# Mutational analysis of a minibinder against a MarR family regulator

The target is a DNA-binding transcriptional regulator of the MarR family from Hyphomicrobiales. The binding site is mostly helical and mixes lysines and arginines with nonpolar, neutral polar and acidic residues.

Target sequence: MSDSAGGAHAPMALDNRPLKDIETGRGMLEDQETVGPFEHKTDWPYYWITRVSARYISEMEKLLKPAGLDVPRWRVLHCLREHGALGVSEISEYCILKLNTTTKIVQRMTLDELVTTRSSPMDGRVTEVHLTRKGEEAAVRAAQFAQTIFDRTFSDFEQDEIAQINGLLKRVFEKLG

Starting binder, 71 residues: LPPLTEEQKRNIQISAAYARAYGYDPNDALDSVLKRYPNVSDEDFDLAMAILYDSDVAEEYAEKYREELGL

Modelled complex:
Amino acid sequence: MSDSAGGAHAPMALDNRPLKDIETGRGMLEDQETVGPFEHKTDWPYYWITRVSARYISEMEKLLKPAGLDVPRWRVLHCLREHGALGVSEISEYCILKLNTTTKIVQRMTLDELVTTRSSPMDGRVTEVHLTRKGEEAAVRAAQFAQTIFDRTFSDFEQDEIAQINGLLKRVFEKLG
Amino acid sequence: LPPLTEEQKRNIQISAAYARAYGYDPNDALDSVLKRYPNVSDEDFDLAMAILYDSDVAEEYAEKYREELGL
């Protein structure tokens, strides 16, 4: 999730950059972004992928904020709940956050009593991050927020439609790597 | 290290607001703040985070710095 908050609202609302970039770059016809029949930005799957991602995050923000959370805290809580106690560098890798940023966020979450830190019994130089009971409760609540958005979004979709979306997005993800 | 000047605090806010408005990775924006201003206070860091991740704060600071952002 490369940019949850800003990119979808500003660039996509104001310009035709994807179409213009494609049209001006003849060598770009060999790129995934160059498609002859796609004259409008809404015909591009990347247009919808970025907007769906941004809107999902925006809806989560609305639910997280009254609970005293935000997206970075939610990512760390989810990561720790899924994997158990982790070193700060492991959180950085799993949450796709820079190490300095992760360290600062963990410090802020410690002050919020969502996590605690302690030296690893295996290596005293490694600082392990553990969910507190308050942190575990916050992680469960955030998961419930995500479930609420899912239910609202997909209430009239069939199971095989959801599986098809997942399959197509996974294929796109793999082609981009 | 001495506390940040008001101009330095302003630069952090503008950098965060710029990154938000133009769709830059908030991860990179926060990393840049911490690298450039390792003595950033908790309060100024929390504000940068809010500008990047809270839609209401982002809108407020986009308006506050509308001229600097080219909006």

Binder helix 2 lies along the target from Ile96 to Lys104. Helix 3 meets target Lys104 and Arg108 and a nonpolar patch of Val71, Pro72 and Ile105, while the following loop and helix 4 reach target Glu61 and Lys65.

All structures and outcomes here come from prediction rather than measurement. Each candidate mutates the binder and is compared with the baseline, the best design so far.

## 1. N27L, D28E and L30N

Binder Asn27 hydrogen-bonds to the backbone of target Ile96 and touches Leu97, Asp28 pairs with target Lys98, and Leu30 rests against target Thr101. The variant is predicted to engage the target far less strongly than the baseline. No reliable pose emerges, and the three effects cannot be separated.

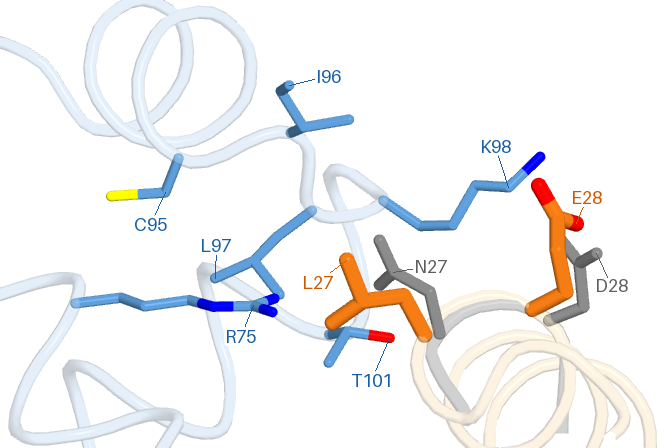
N27L and D28E are overlaid on the earlier pose, with old side chains in gray, new ones in orange and target residues, including Ile96, Leu97 and Lys98, in blue. Throughout, dashed lines are the polar contacts of just the one model drawn; only those that persist from model to model count as bonds in the text.

## 2. N27D

This mutation turns the amide beside target Ile96 and Leu97 into a carboxylate of similar size. Predicted binding rises sharply, and N27D enters the baseline.

In a shifted pose, Asp27 contacts target Leu97, Lys98 and Thr101, hydrogen-bonding to Thr101 and the Lys98 backbone. Binder Asp31 gains a hydrogen bond to target Asn100. A short carboxylate probably suits this spot because it accepts hydrogen bonds from both backbone and hydroxyl groups in positively charged surroundings.

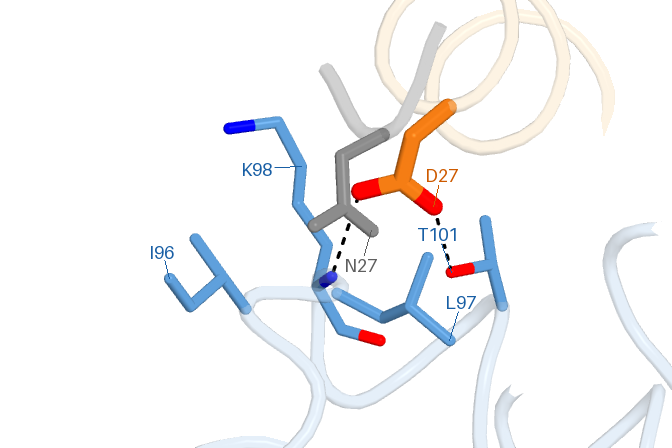
N27D is shown with target Ile96, Leu97, Lys98 and Thr101.

## 3. D27E, D42E and Y53F

Binder Asp27 bonds to target Lys98 and Thr101, Asp42 forms salt bridges with target Lys104 and Arg108, and Tyr53 covers target Val71 and Pro72. Computed binding after these mutations is much weaker. The binder cannot be placed with confidence, so even conservative changes, two longer acids and a lost hydroxyl, appear disruptive together.

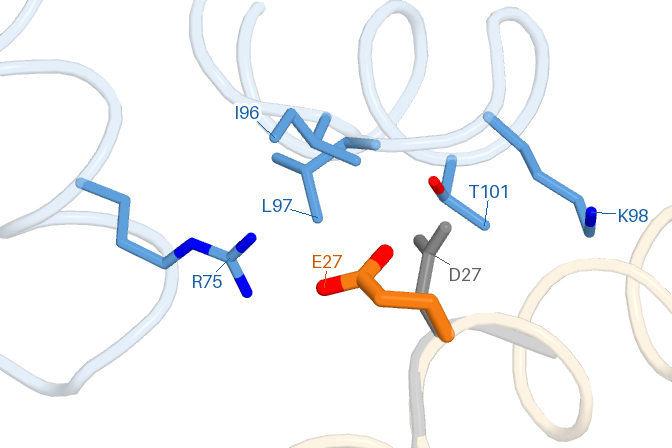
D27E is overlaid on the earlier pose near target Leu97, Lys98 and Thr101.

## 4. K35H, D42I and L71F

Binder Lys35 grazes target Asn100, Asp42 pairs with target Lys104 and Arg108, and Leu71 has no lasting contact. With these mutations, the binder ranks far below the baseline in predicted binding.

The pose moves, with binder Ile42 against target Arg108 and Leu111, while binder His35 and Phe71 make no stable contact. Loss of the salt bridges at position 42 is a plausible cause, although it is not isolated.

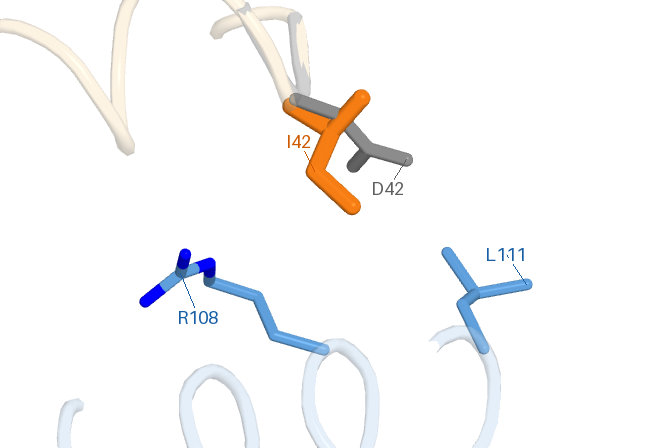
D42I is shown with target Arg108 and Leu111, the old binder overlaid on the new pose.

## 5. D46Q

Binder Asp46, in helix 3, forms a salt bridge with target Arg108. With D46Q present, the binder's hold is expected to loosen greatly.

Gln46 touches target Arg108 and hydrogen-bonds to target Arg73. As the pose shifts, binder Asp42 also loses its salt bridge to target Lys104. A neutral amide apparently cannot replace the charge in this basic region.

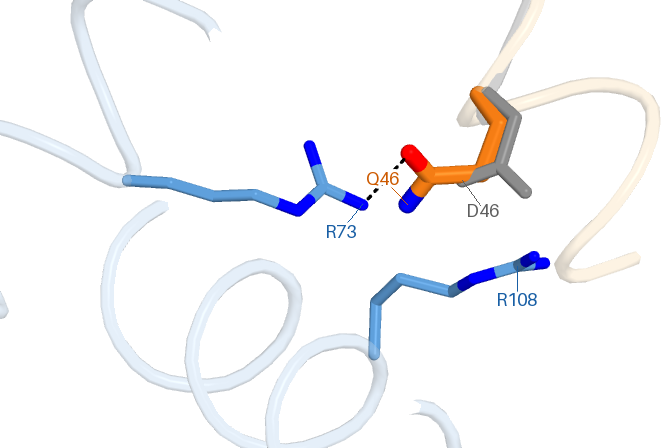
D46Q is shown with target Arg73 and Arg108, the old binder overlaid on the new pose.

## 6. D27L, D31Y and K35L

Along binder helix 2, Asp27 bonds to target Lys98 and Thr101, Asp31 contacts target Lys98 and Asn100, and Lys35 brushes that same asparagine. The variant is modelled as engaging the target much more weakly than the baseline. It has no dependable pose, possibly because two acids beside target Lys98 are removed at once.

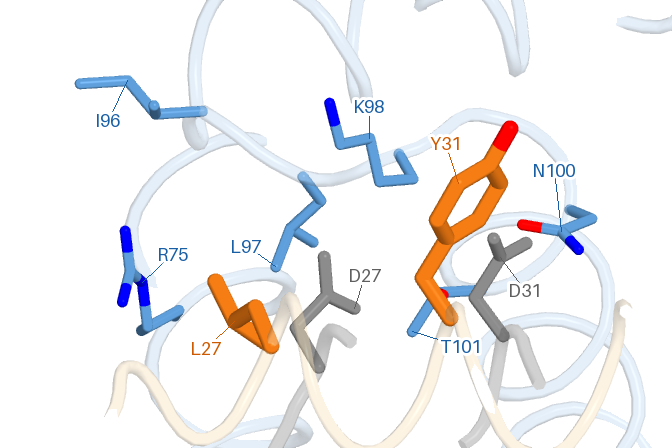
D27L and D31Y appear beside target Leu97, Lys98, Asn100 and Thr101.

## 7. D27R, F45E and L71N

Binder Asp27 adjoins target Leu97, Lys98 and Thr101, Phe45 lies against target Lys104 and Arg108, and Leu71 lacks a stable partner. Predicted binding falls steeply, and the pose is uncertain. Charge reversal at position 27 and loss of the ring at 45 could each contribute.

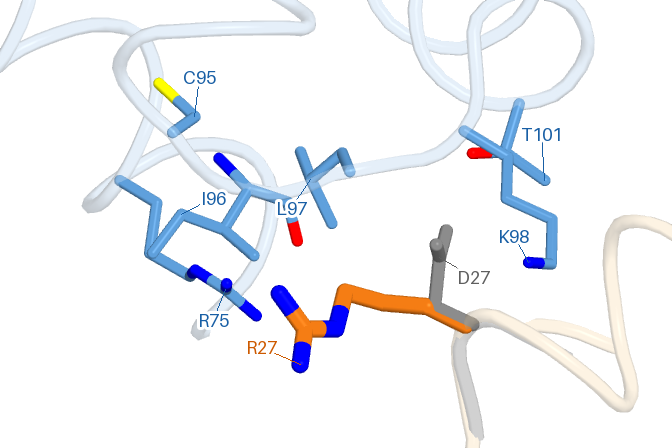
D27R is overlaid on the earlier pose near target Arg75, Leu97, Lys98 and Thr101.

## 8. F45Q

Here only binder Phe45, the ring against target Lys104 and Arg108, changes. Modelled binding after F45Q is far weaker, with no trustworthy pose. Lysine and arginine have long hydrocarbon stems, which a phenyl ring probably covers better than a polar amide does.

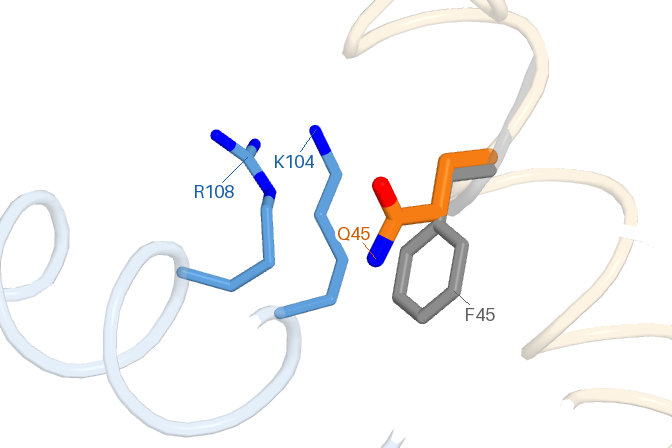
F45Q is overlaid on the earlier pose beside target Lys104 and Arg108.

## 9. L30F

Binder Leu30, in helix 2, sits against target Thr101. With L30F, the design is predicted to rank far below the baseline as a binder.

Phe30 still meets that threonine, but the pose shifts and binder Leu34 loses contact with it. The larger ring may fit poorly where two leucines share a small surface.

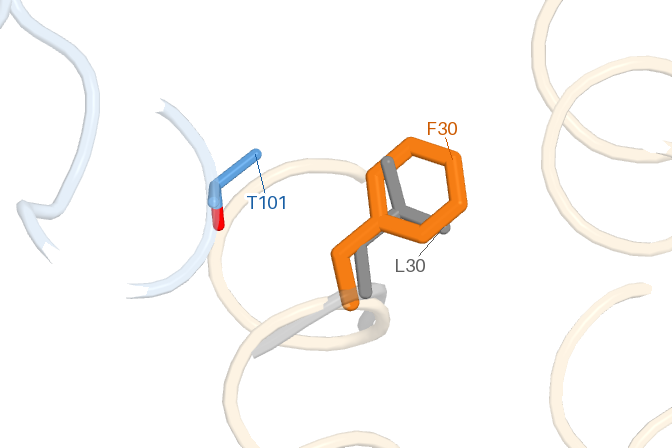
L30F is shown with target Thr101, the old binder overlaid on the new pose.

## 10. D27V

Binder Asp27 touches target Leu97 and hydrogen-bonds to target Thr101 and the Lys98 backbone. Once valine replaces it, the computed hold loosens greatly.

Val27 keeps only the Leu97 contact. In the altered pose, binder Asp31 loses its hydrogen bond to target Asn100, and Ser55 its backbone bond to target Glu61. This suggests that nonpolar contact alone is insufficient at position 27.

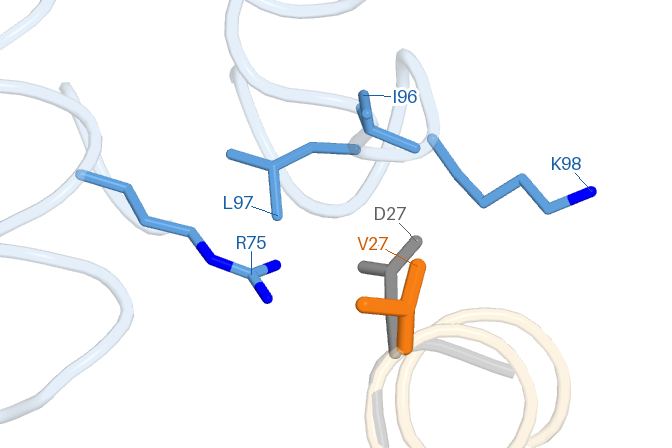
D27V is shown with target Ile96, Leu97 and Lys98, the old binder overlaid on the new pose.

## 11. Y22F, D28N and D31E

Binder Tyr22 has no lasting contact, Asp28 forms a salt bridge with target Lys98, and Asp31 contacts target Lys98 and Asn100. The variant is predicted to engage the target far less strongly than the baseline.

Binder Glu31 hydrogen-bonds to target Asn100 and Thr101, but Asn28 only skims target Lys98, and Phe22 grazes target Met28. The pose shifts, and binder Asp27 loses target Thr101. The longer acid may displace Asp27, and the new bonds seem not to offset this and the missing salt bridge.

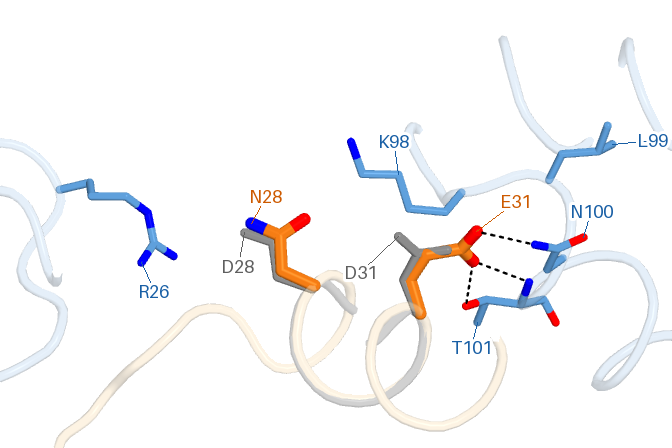
D31E and D28N are shown with target Lys98, Asn100 and Thr101, the old binder overlaid on the new pose.

## 12. Y53M

Binder Tyr53, at the end of helix 3, covers target Val71 and Pro72. Predicted binding drops sharply with Y53M, and no reliable pose is found. Aromatic rings often stack well on proline, which a flexible methionine may fail to reproduce.

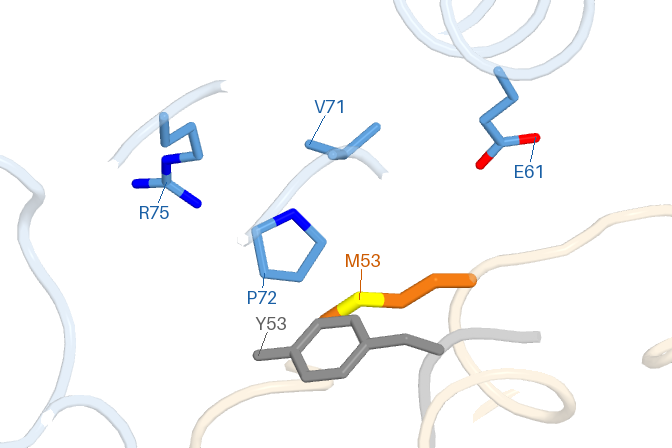
Y53M appears with target Glu61, Val71, Pro72 and Arg75.

## 13. L34Y

Binder Leu34 lies among target Asn100, Thr101 and Lys104. Computed binding after L34Y is much weaker.

Tyr34 retains only the Asn100 contact. With the pose displaced, binder Asp31 loses its bond to target Asn100, and Phe45 leaves target Arg108. Tyrosine is probably too bulky for this space.

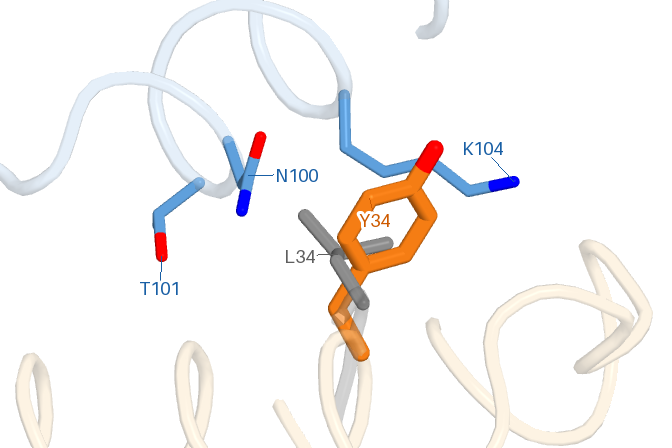
L34Y is shown with target Asn100, Thr101 and Lys104.

## 14. L34T, D42E and D46Y

Binder Leu34 touches target Asn100, Thr101 and Lys104, while Asp42 and Asp46 both pair with target Arg108. With these mutations, the candidate ranks far below the baseline in modelled binding. Its placement is unresolved, but removal of the charge at position 46, as in D46Q, may be part of the cause.

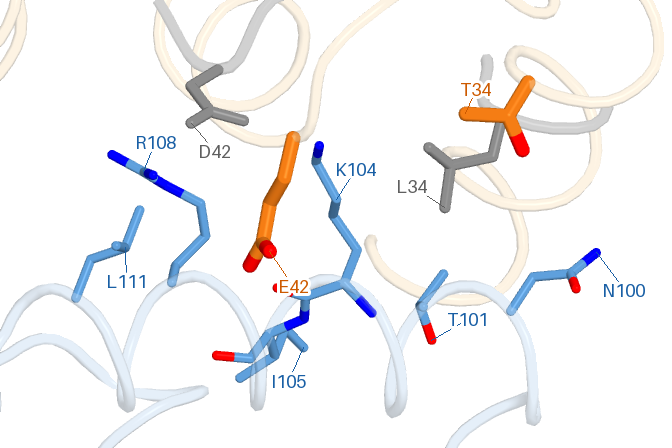
L34T and D42E are overlaid on the earlier pose near target Asn100, Thr101, Lys104 and Arg108.

## 15. D27F, F45Y and S55R

Binder Asp27 bonds to target Lys98 and Thr101, Phe45 covers target Lys104 and Arg108, and Ser55 hydrogen-bonds to target Glu61. With all three replaced, the hold is expected to loosen greatly. No credible pose results. Loss of the carboxylate at position 27 may contribute, in keeping with D27V.

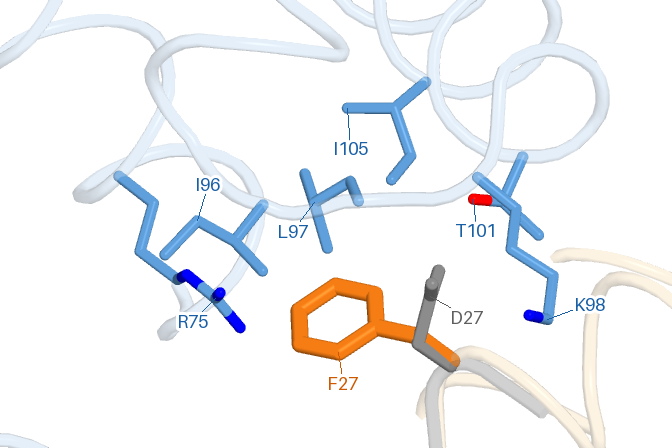
D27F is overlaid on the earlier pose near target Leu97, Lys98, Thr101 and Ile105.

## 16. N11Y, S55P and E68D

Binder Ser55 begins helix 4 and hydrogen-bonds to target Glu61, whereas binder Asn11 and Glu68 have no stable target contacts. The variant is predicted to engage the target more strongly than the baseline, and all three mutations are kept.

Binder Pro55 only brushes target Glu61, and Tyr11 and Asp68 form no lasting contacts. In the shifted pose, however, binder Arg20 gains a salt bridge to target Glu61, binder Asp54 no longer lies close to that like charge, and binder Met49 meets target Ile105. Better charge pairing may explain the gain. Proline often suits the start of a helix, but no single mutation can be credited.

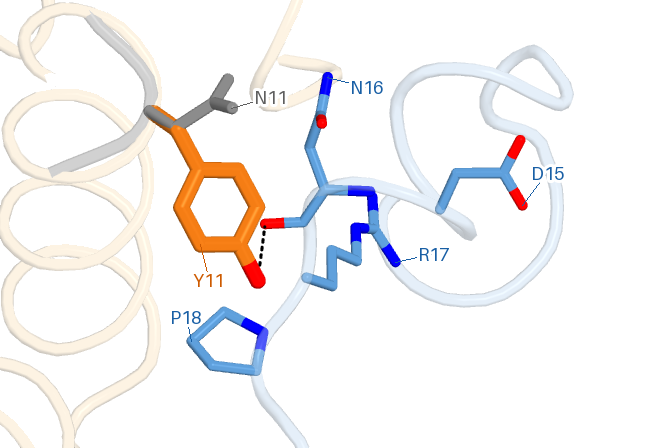
N11Y is shown with target Asp15, Asn16, Arg17 and Pro18, the old binder overlaid on the new pose.

## Final design

The best design is candidate 16, which carries N11Y, N27D, S55P and E68D. Its predicted binding is far better than that of the starting binder, and its interface is modelled with confidence.

Final sequence: LPPLTEEQKRYIQISAAYARAYGYDPDDALDSVLKRYPNVSDEDFDLAMAILYDPDVAEEYAEKYREDLGL

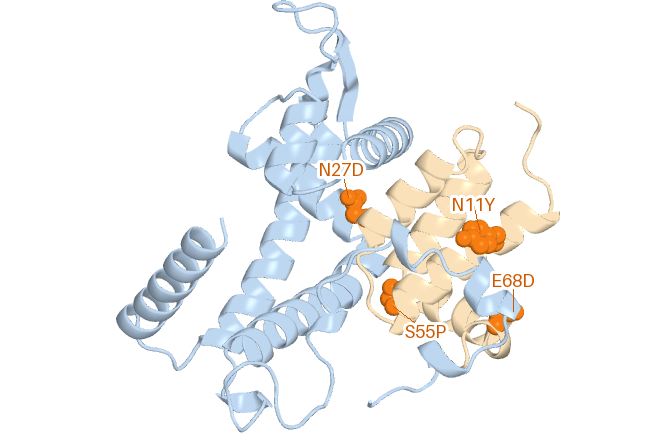
The final complex shows the target in pale blue and the binder in pale orange, with side chains that differ from the start as orange spheres.

## What the target wants from a binder

The predictions favor short acids facing the target's basic residues. Binder Asp27 is the clearest case, hydrogen-bonding to target Thr101 and the Lys98 backbone and outperforming both asparagine and valine. Binder Asp28 and Asp31 meet target Lys98, Asp42 pairs with target Lys104 and Arg108, Asp46 with target Arg108, and Asp54 and Asp56 with target Lys65. The acidic target Glu61 takes a basic partner, binder Arg20.

For packing, they favor leucines at binder positions 30 and 34 around target Thr101, Phe45 against target Lys104, and Tyr53 over target Val71 and Pro72. Binder Met49 covers target Pro72 and Ile105, although no alternative is tested.

The predictions argue against neutralizing binder Asp27 or Asp46, placing aromatic rings at 30 or 34, and removing them from 45 or 53. Lengthening interface aspartates to glutamate also fares poorly, though that evidence comes only from combined mutations.